Designing an antibody Fv against target 55

A phenylalanine on a helix of target 55 stood at the heart of the site, touched by both chains of the starting antibody. Around it lay the rest of that helix, a hydrophobic patch and a strand leading into an acidic loop.

Target sequence: MGLVTNLEIRINSIQFVDDERVNVRFQGVDQEGQINLNGYVVATQMEYFQNAGMDPLKELVKQKIVERIEGTGVEEEGAAE

Starting Fv: VH: QVQLQESGAELVRPGASVKLSCKASGYTFTKFATNWVKQRPGQGLEWIGNIVAGLDKANYNQKFKDKATLTVDKSSNTAYIQLSSPTSEDSAVYYCTRLGKQGLYWGQGTTLTVSA VL: DIQLTQSPALMSASPGEKVTMTCSASSSINDMYWYQQKPRSSPKPWIYLVSTSASGVPARFSGSGSGTSYSLTISSMEAEDAATYYCQQVYVGAFTFGGGTKLELK

Computed backbone of the complex, before any changes:
């Protein structure tokens, strides 16, 4: 499976939306400038503070994007939408 | 209710190590970072660092990395800050905090006085 | 990394006056917290998400701003509003506080 390894991430905002959830808003552009993503990923406070620093946080964002694209970590095994 | 109960005021001599505590209740301690903030008399707020209780992992403001050591005791839901080789510059109120939706939950603060 | 510069450091206002204080950020994160602190007390959450009042904050307080420029406004000063106000951002796992604006009753 190809990962989005050349996606440049810029962190736009970090919002603690409740006691557990942190929204990390981002802009992502590939090296060729052909793909442009923006939105946010949801992390726990633990995940966020475990990945303190700009580079670790960007990697966390990339990981969460890939999980969303591939469906990795879906809550229910075999569940249909 | 989120509560952060800090240890009582301390009076120490210069160079005598000191350890302040912050007991958390009303939430799952291991899921959150505890932040420490210093405020000298008549001065502003300075972030010292935080510790992610579930991971026992600390992040420090570079200014304080050689002064402060942050630890936790997960069994008692207690965070600690230890100050090495205290000087008069370390005399301050020390707050423990936890970030929530509306901003930081604050402990009541511990006054540390370093005097000869 | 992030610096927050609050202005003015000290100001006074008479009852009924409109009060505006500012917080300039060195980075554009588009988020801001404000805290009120009275002597010998812990800071209290006051404004979050730039413009949302924390629980129990009087309606006369409002927050605004975006990018690198943020403000806290009191539409009509009351004696109880005399306090020090701090802005704060959370940036990549670190907290940064402004230097504070001390508001005195004139």
């Amino acid at each position: 499976m190809g990962l989005v390894t050349n996606l440049e991430i810029r962190i736009n905002s970090i919002q603690f939306v409740d006691d557990e959830r942190v929204n990390v808003r981002f802009q992502g552009v590939d090296q060729e400038g052909q793909i442009n993503l923006n939105g946010y990923v949801v992390a726990t406070q633990m995940e966020y503070f475990q990945n303190a620093g700009m580079d670790p946080l960007k990697e966390l964002v990339k990981q969460k994007i890939v999980e969303r694209i591939e469906g990795t970590g879906v809550e229910e095994e075999g569940a249909a939408e | 209710q989120v509560q952060l109960q800090e240890s009582g005021a301390e009076l120490v001599r210069p160079g005598a190590s000191v350890k302040l505590s912050c007991k958390a209740s009303g939430y799952t301690f291991t899921k959150f970072a505890t932040n420490w903030v210093k405020q000298r008399p008549g001065q502003g707020l300075e972030w010292i660092g935080n510790i992610v209780a579930g991971l026992d992992k600390a992040n420090y403001n570079q200014k304080f990395k050689d002064k402060a050591t942050l630890t936790v005791d997960k069994s008692s839901n207690t965070a600690y800050i230890q100050l090495s080789s205290p000087t008069s510059e370390d005399s301050a109120v020390y707050y423990c905090t936890r970030l929530g939706k509306q901003g930081l939950y604050w402990g009541q603060g511990t006054t540390l006085t370093v005097s000869a | 990394d992030i610096q927050l510069t609050q202005s003015p450091a000290l100001m006074s206002a008479s009852p009924g006056e409109k009060v505006t204080m500012t917080c300039s950020a060195s980075s554009s994160i588009n988020d801001m917290y404000w805290y009120q602190q009275k002597p010998r007390s812990s800071p209290k959450p006051w404004i979050y998400l730039v413009s949302t009042s924390a629980s129990g904050v009087p309606a006369r307080f409002s927050g605004s701003g975006s990018g690198t420029s943020y403000s806290l406004t009191i539409s009509s000063m009351e004696a109880e509003d005399a306090a020090t106000y701090y802005c704060q951002q959370v940036y990549v796992g670190a907290f940064t506080f402004g230097g504070g604006t001390k508001l005195e009753l004139k």

Every structure and outcome here was computed, and none was measured. Numbering runs sequentially along each chain; residues marked heavy or light are the antibody's, and all others are the target's.

At the start, that phenylalanine, F49, lay against heavy A33, heavy V52 and light F95. Heavy R98 and heavy K31 formed salt bridges with D19 and E20, respectively, while light V92 rested on G53, M54 and L57.

The first candidate changed R to D at heavy position 98 and V to Y at light position 92, and was predicted to stabilize the complex. In CDR-L3, the tyrosine kept the valine's packing and reached I11 as well, although a backbone hydrogen bond to Y48 was lost. Heavy D98 gave up the salt bridge to D19. Fuller coverage of the hydrophobic patch may have outweighed that loss. This became the current lead.

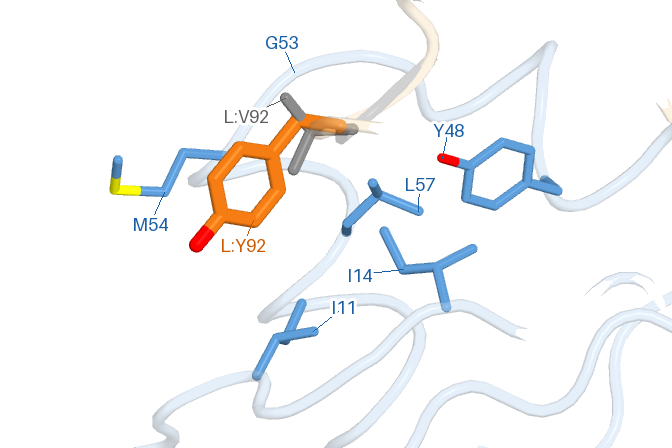
V to Y at light position 92, with the old side chain gray, the new one orange and target I11, Y48, M54 and L57 blue. In every panel, a dashed line is a polar contact in that particular model; the discussion ignores those that don't recur across predictions.

Changing G to L at heavy position 100 and Y to R at light position 92 left the score about level. Light R92 abandoned I11, M54 and L57 for A52 and P56, heavy L100 lost the glycine's backbone hydrogen bond to Q45, and the antibody shifted. New contacts, including a salt bridge from heavy K31 to E20, perhaps compensated. The current lead stayed.

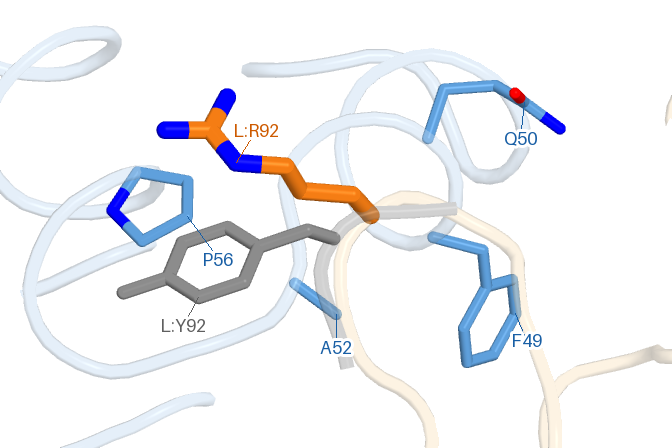
Y to R at light position 92 near target A52 and P56, with the old binder laid onto the new pose.

The next candidate combined F to Y at heavy position 32, K to Y at heavy position 101 and A to F at light position 94, and was far inferior by the score. Heavy Y101 spread along F16 through D19 and light F94 found A52, but heavy Y32 lost E20, and hydrogen bonds to Q45 and F49 disappeared elsewhere. These mixed shifts did not readily explain so large a drop.

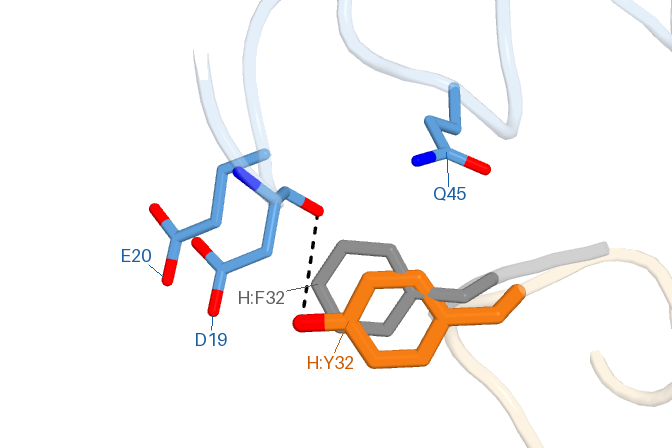
F to Y at heavy position 32, with target D19, E20 and Q45.

Three heavy changes, N to S at position 50, L to V at position 55 and Q to W at position 102, were predicted to destabilize the complex greatly. The tryptophan lay along F16, V17 and D18 and bonded to the F16 backbone. In CDR-H2, however, the two shorter side chains drew back from F49, M46 and Q50, and a looser hold on the helix may have cost more than the tryptophan added.

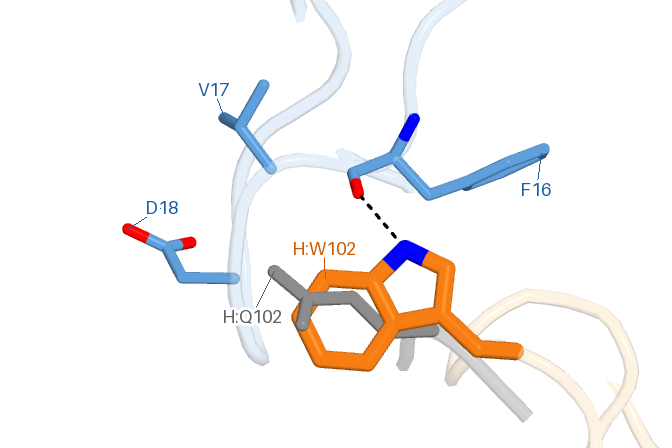
Q to W at heavy position 102, with target F16, V17 and D18.

F to Y at heavy position 32 and K to Y at heavy position 101, now as a pair, were far inferior by the score. The antibody could not be placed reliably on the target, so there were no contacts to interpret.

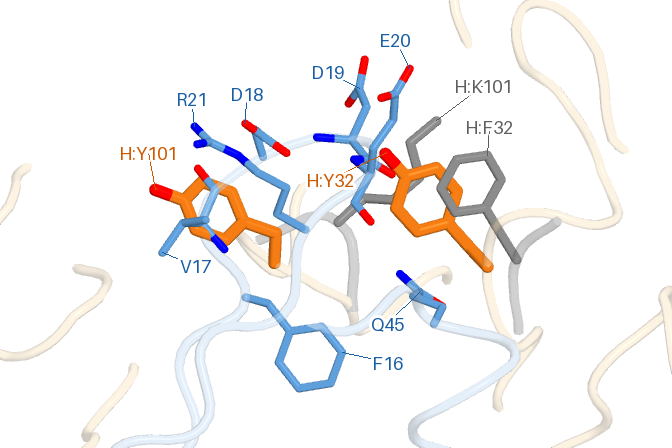
F to Y at heavy position 32 and K to Y at heavy position 101, laid onto the earlier pose beside target F16 through R21 and Q45.

With L to F at heavy position 55 and K to R at heavy position 57, the complex was predicted to be destabilized. The phenylalanine met only the leucine's old partners, M46 and Q50. The arginine kept neither the lysine's hydrogen bond to the F49 backbone nor its contact with Q50, so extra bulk in CDR-H2 apparently bought nothing.

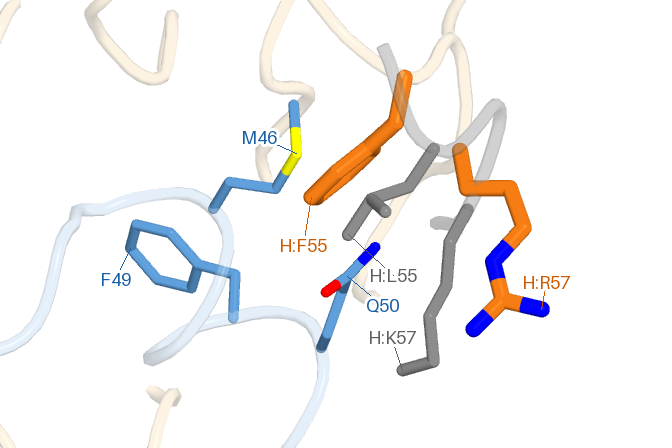
L to F at heavy position 55 and K to R at heavy position 57, with target M46, F49 and Q50.

Another heavy-chain candidate carried F to Y at position 32, L to T at position 55 and D to R at position 98, and was far superior by the score. The restored arginine again paired with D19, a more natural partner for it than for aspartate. Both new hydroxyl-bearing side chains made hydrogen bonds, heavy Y32 to the D19 backbone and heavy T55 to Q50, and heavy L99 regained F16 and Q45. No single change could be credited, though the tyrosine, seen earlier in two poor candidates, may have needed the arginine nearby. All three entered the current lead.

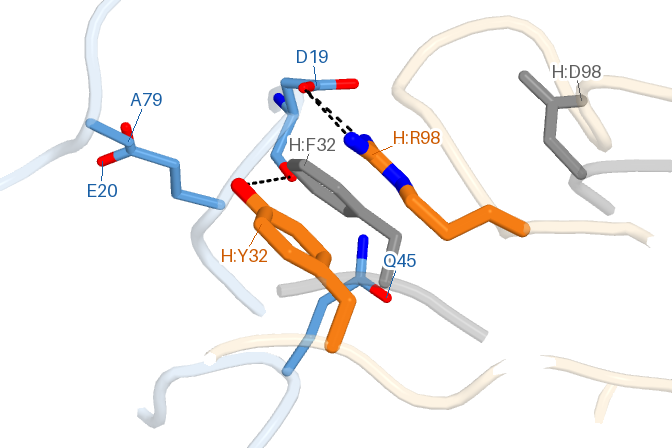
F to Y at heavy position 32 and D to R at heavy position 98, with target D19, E20 and Q45.

K to F at heavy position 31, V to I at heavy position 52 and Y to R at light position 92 were together inferior by the score. The antibody adopted a different pose, with heavy F31 against E20 and heavy I52 on M46 instead of F49. Light R92 again left the hydrophobic patch, which probably offered little to a charged side chain.

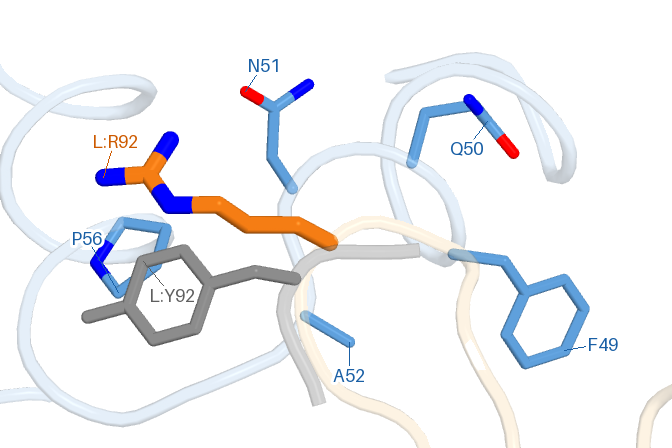
Y to R at light position 92 beside target F49 through A52 and P56, with the old binder laid onto the new pose.

Next came L to Y at heavy position 99, G to S at heavy position 100 and Y to D at light position 91, a set predicted to destabilize the complex severely. Heavy Y99 still touched F16 but lost the backbone hydrogen bond to Q45. The other two positions only grazed the target before and after. Packing on Q50, I14 and F49 fell away elsewhere, suggesting that the changes disturbed how neighbouring loops sat.

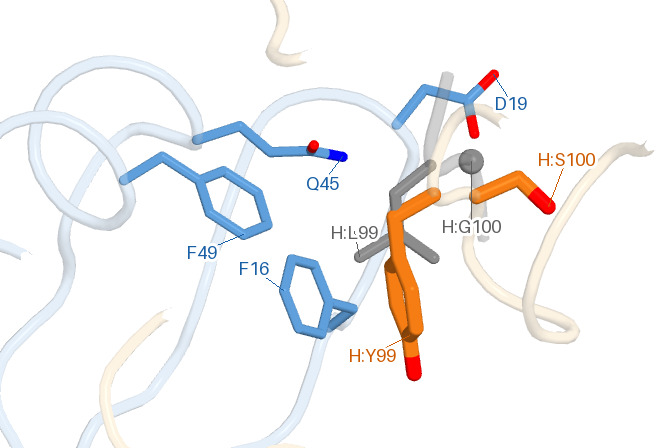
L to Y at heavy position 99 and G to S at heavy position 100, with target F16, D19, Q45 and F49.

A candidate with R to Y at heavy position 98, Y to N at light position 33 and Y to G at light position 92 was inferior by the score. The D19 salt bridge vanished, as did a glancing contact from light Y33 to F16. Light G92 kept both backbone hydrogen bonds, to Y48 and G53, but had no side chain to cover I11, M54 and L57. Lost charge pairing and lost packing were both plausible causes.

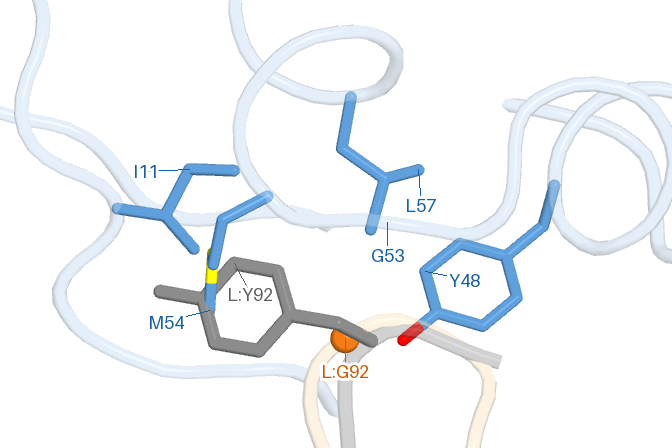
Y to G at light position 92, with target I11, Y48, G53, M54 and L57.

Combining K to Y at heavy position 101, Y to H at light position 91 and A to F at light position 94 was predicted to stabilize the complex. Where the lysine had touched only D18, heavy Y101 lay along F16, V17 and D18 and hydrogen-bonded to D19 through its own backbone. Light F94 reached A52, while light H91 stayed peripheral. Heavy Y101 and light F94 had appeared in a much poorer candidate when heavy position 98 was aspartate, so their value seemed to depend on their surroundings. This became the current lead.

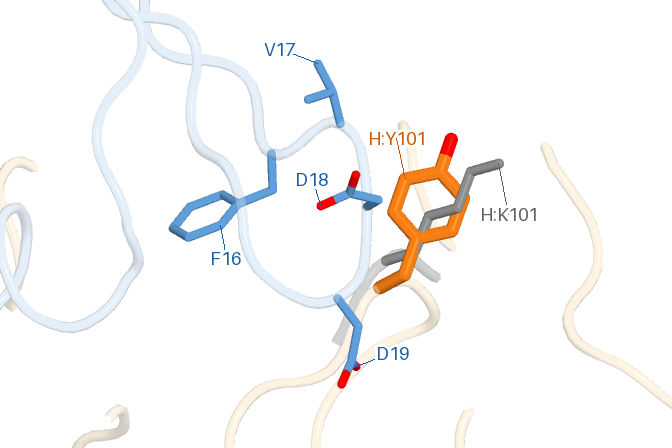
K to Y at heavy position 101, with target F16, V17, D18 and D19.

The heavy changes Y to R at position 32, T to V at position 55 and Y to V at position 101 made a far inferior candidate by the score. Heavy R32 preserved the bond to the D19 backbone and added contact with E20. But heavy V55, lacking a hydroxyl, lost the hydrogen bond to Q50, and heavy V101 reached only D18, which made the valines the likelier culprits.

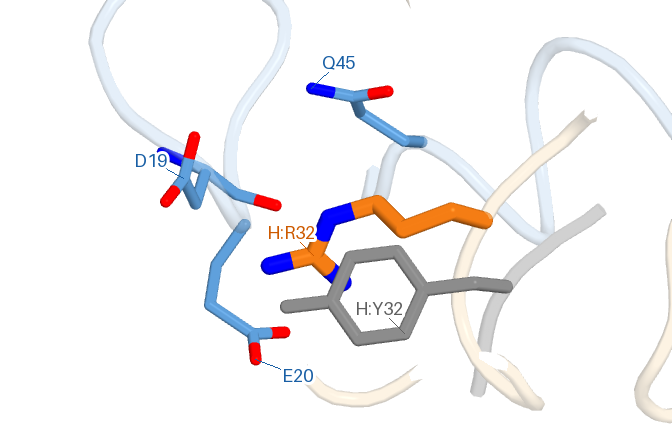
Y to R at heavy position 32, with target D19, E20 and Q45.

K to F at heavy position 31, V to I at heavy position 52 and Y to R at light position 92, applied to this newer lead, were predicted to destabilize the complex greatly. Light R92 once more moved to A52 and P56 as the pose shifted. Heavy I52 and heavy A33 came off F49, heavy T55 left Q50, and heavy F31 lost the backbone hydrogen bond to M46. New contacts from light N30 evidently did not make up the difference.

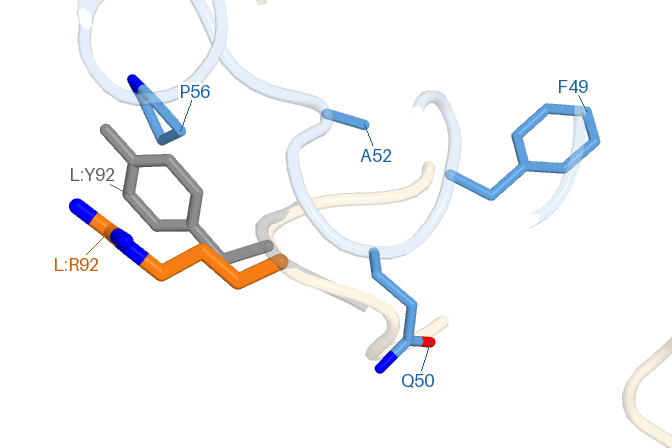
Y to R at light position 92 with target F49, Q50, A52 and P56, the old binder superposed on the new pose.

Changing Y to T at heavy position 32, V to L at heavy position 52 and G to Q at heavy position 54 gave a design inferior by the score. Heavy L52 touched more of the helix, and heavy Q54 merely brushed M46. Heavy T32 kept Q45 but lost the D19 backbone, and heavy Y101 lost its own bond to D19, pointing to a looser grip on the acidic loop despite a regained salt bridge to E20.

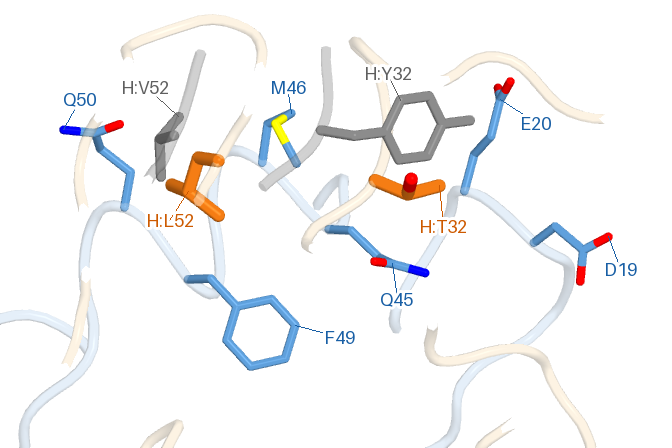
V to L at heavy position 52 and Y to T at heavy position 32, with target D19, Q45, M46, F49 and Q50.

L to D at heavy position 99, Y to Q at heavy position 101 and Y to F at light position 92 were predicted to destabilize the complex. Heavy D99 kept the leucine's contacts but put a charge against F16 and F49, probably at a cost in desolvation. Heavy Q101 bonded to the V17 backbone but gave up F16 and D19. Light F92 held most of the patch, losing I14 and the backbone bond to Y48.

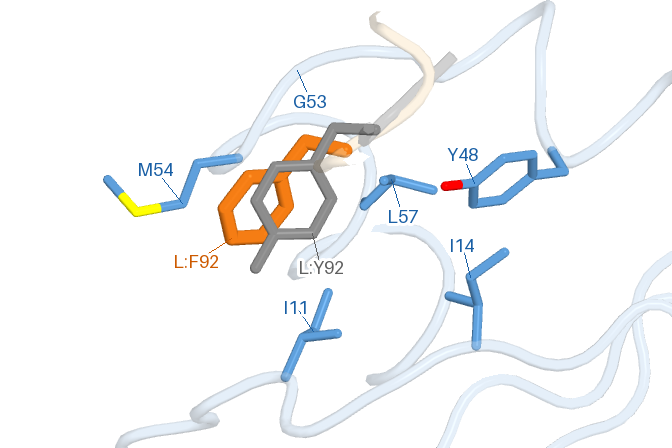
Y to F at light position 92, with target I11, I14, Y48, M54 and L57.

The best design overall thus carried heavy Y32, T55 and Y101 and light H91, Y92 and F94, with heavy R98 restored. It was far superior to the start by the score, and its interface was predicted with confidence.

Final Fv: VH: QVQLQESGAELVRPGASVKLSCKASGYTFTKYATNWVKQRPGQGLEWIGNIVAGTDKANYNQKFKDKATLTVDKSSNTAYIQLSSPTSEDSAVYYCTRLGYQGLYWGQGTTLTVSA VL: DIQLTQSPALMSASPGEKVTMTCSASSSINDMYWYQQKPRSSPKPWIYLVSTSASGVPARFSGSGSGTSYSLTISSMEAEDAATYYCQQVHYGFFTFGGGTKLELK

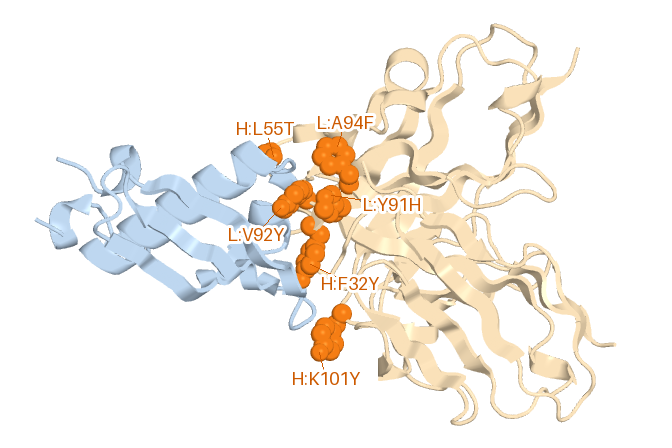
The whole final complex, with the target pale blue, the binder pale orange and side chains that differ from the start as orange spheres.

The predictions favored a binder that held three parts of this target at once, although changes always came in groups and individual roles remained inferences. At the acidic loop, they favored heavy R98 paired with D19, heavy Y32 bonded to its backbone and, in that setting, heavy Y101 lying along F16 to D18. On the helix, they favored nonpolar side chains around F49 (heavy A33, V52 and L99, and light F95), a small hydrogen-bonding residue at heavy position 55 facing Q50, and lysine kept at heavy position 57. Over I11, I14, M54 and L57, they favored tyrosine at light position 92, with light F94 on nearby A52. Arginine at light position 92 always came with an altered pose and never with a gain, and candidates that removed that side chain, shortened the two heavy tyrosines or replaced heavy L99 were all disfavored.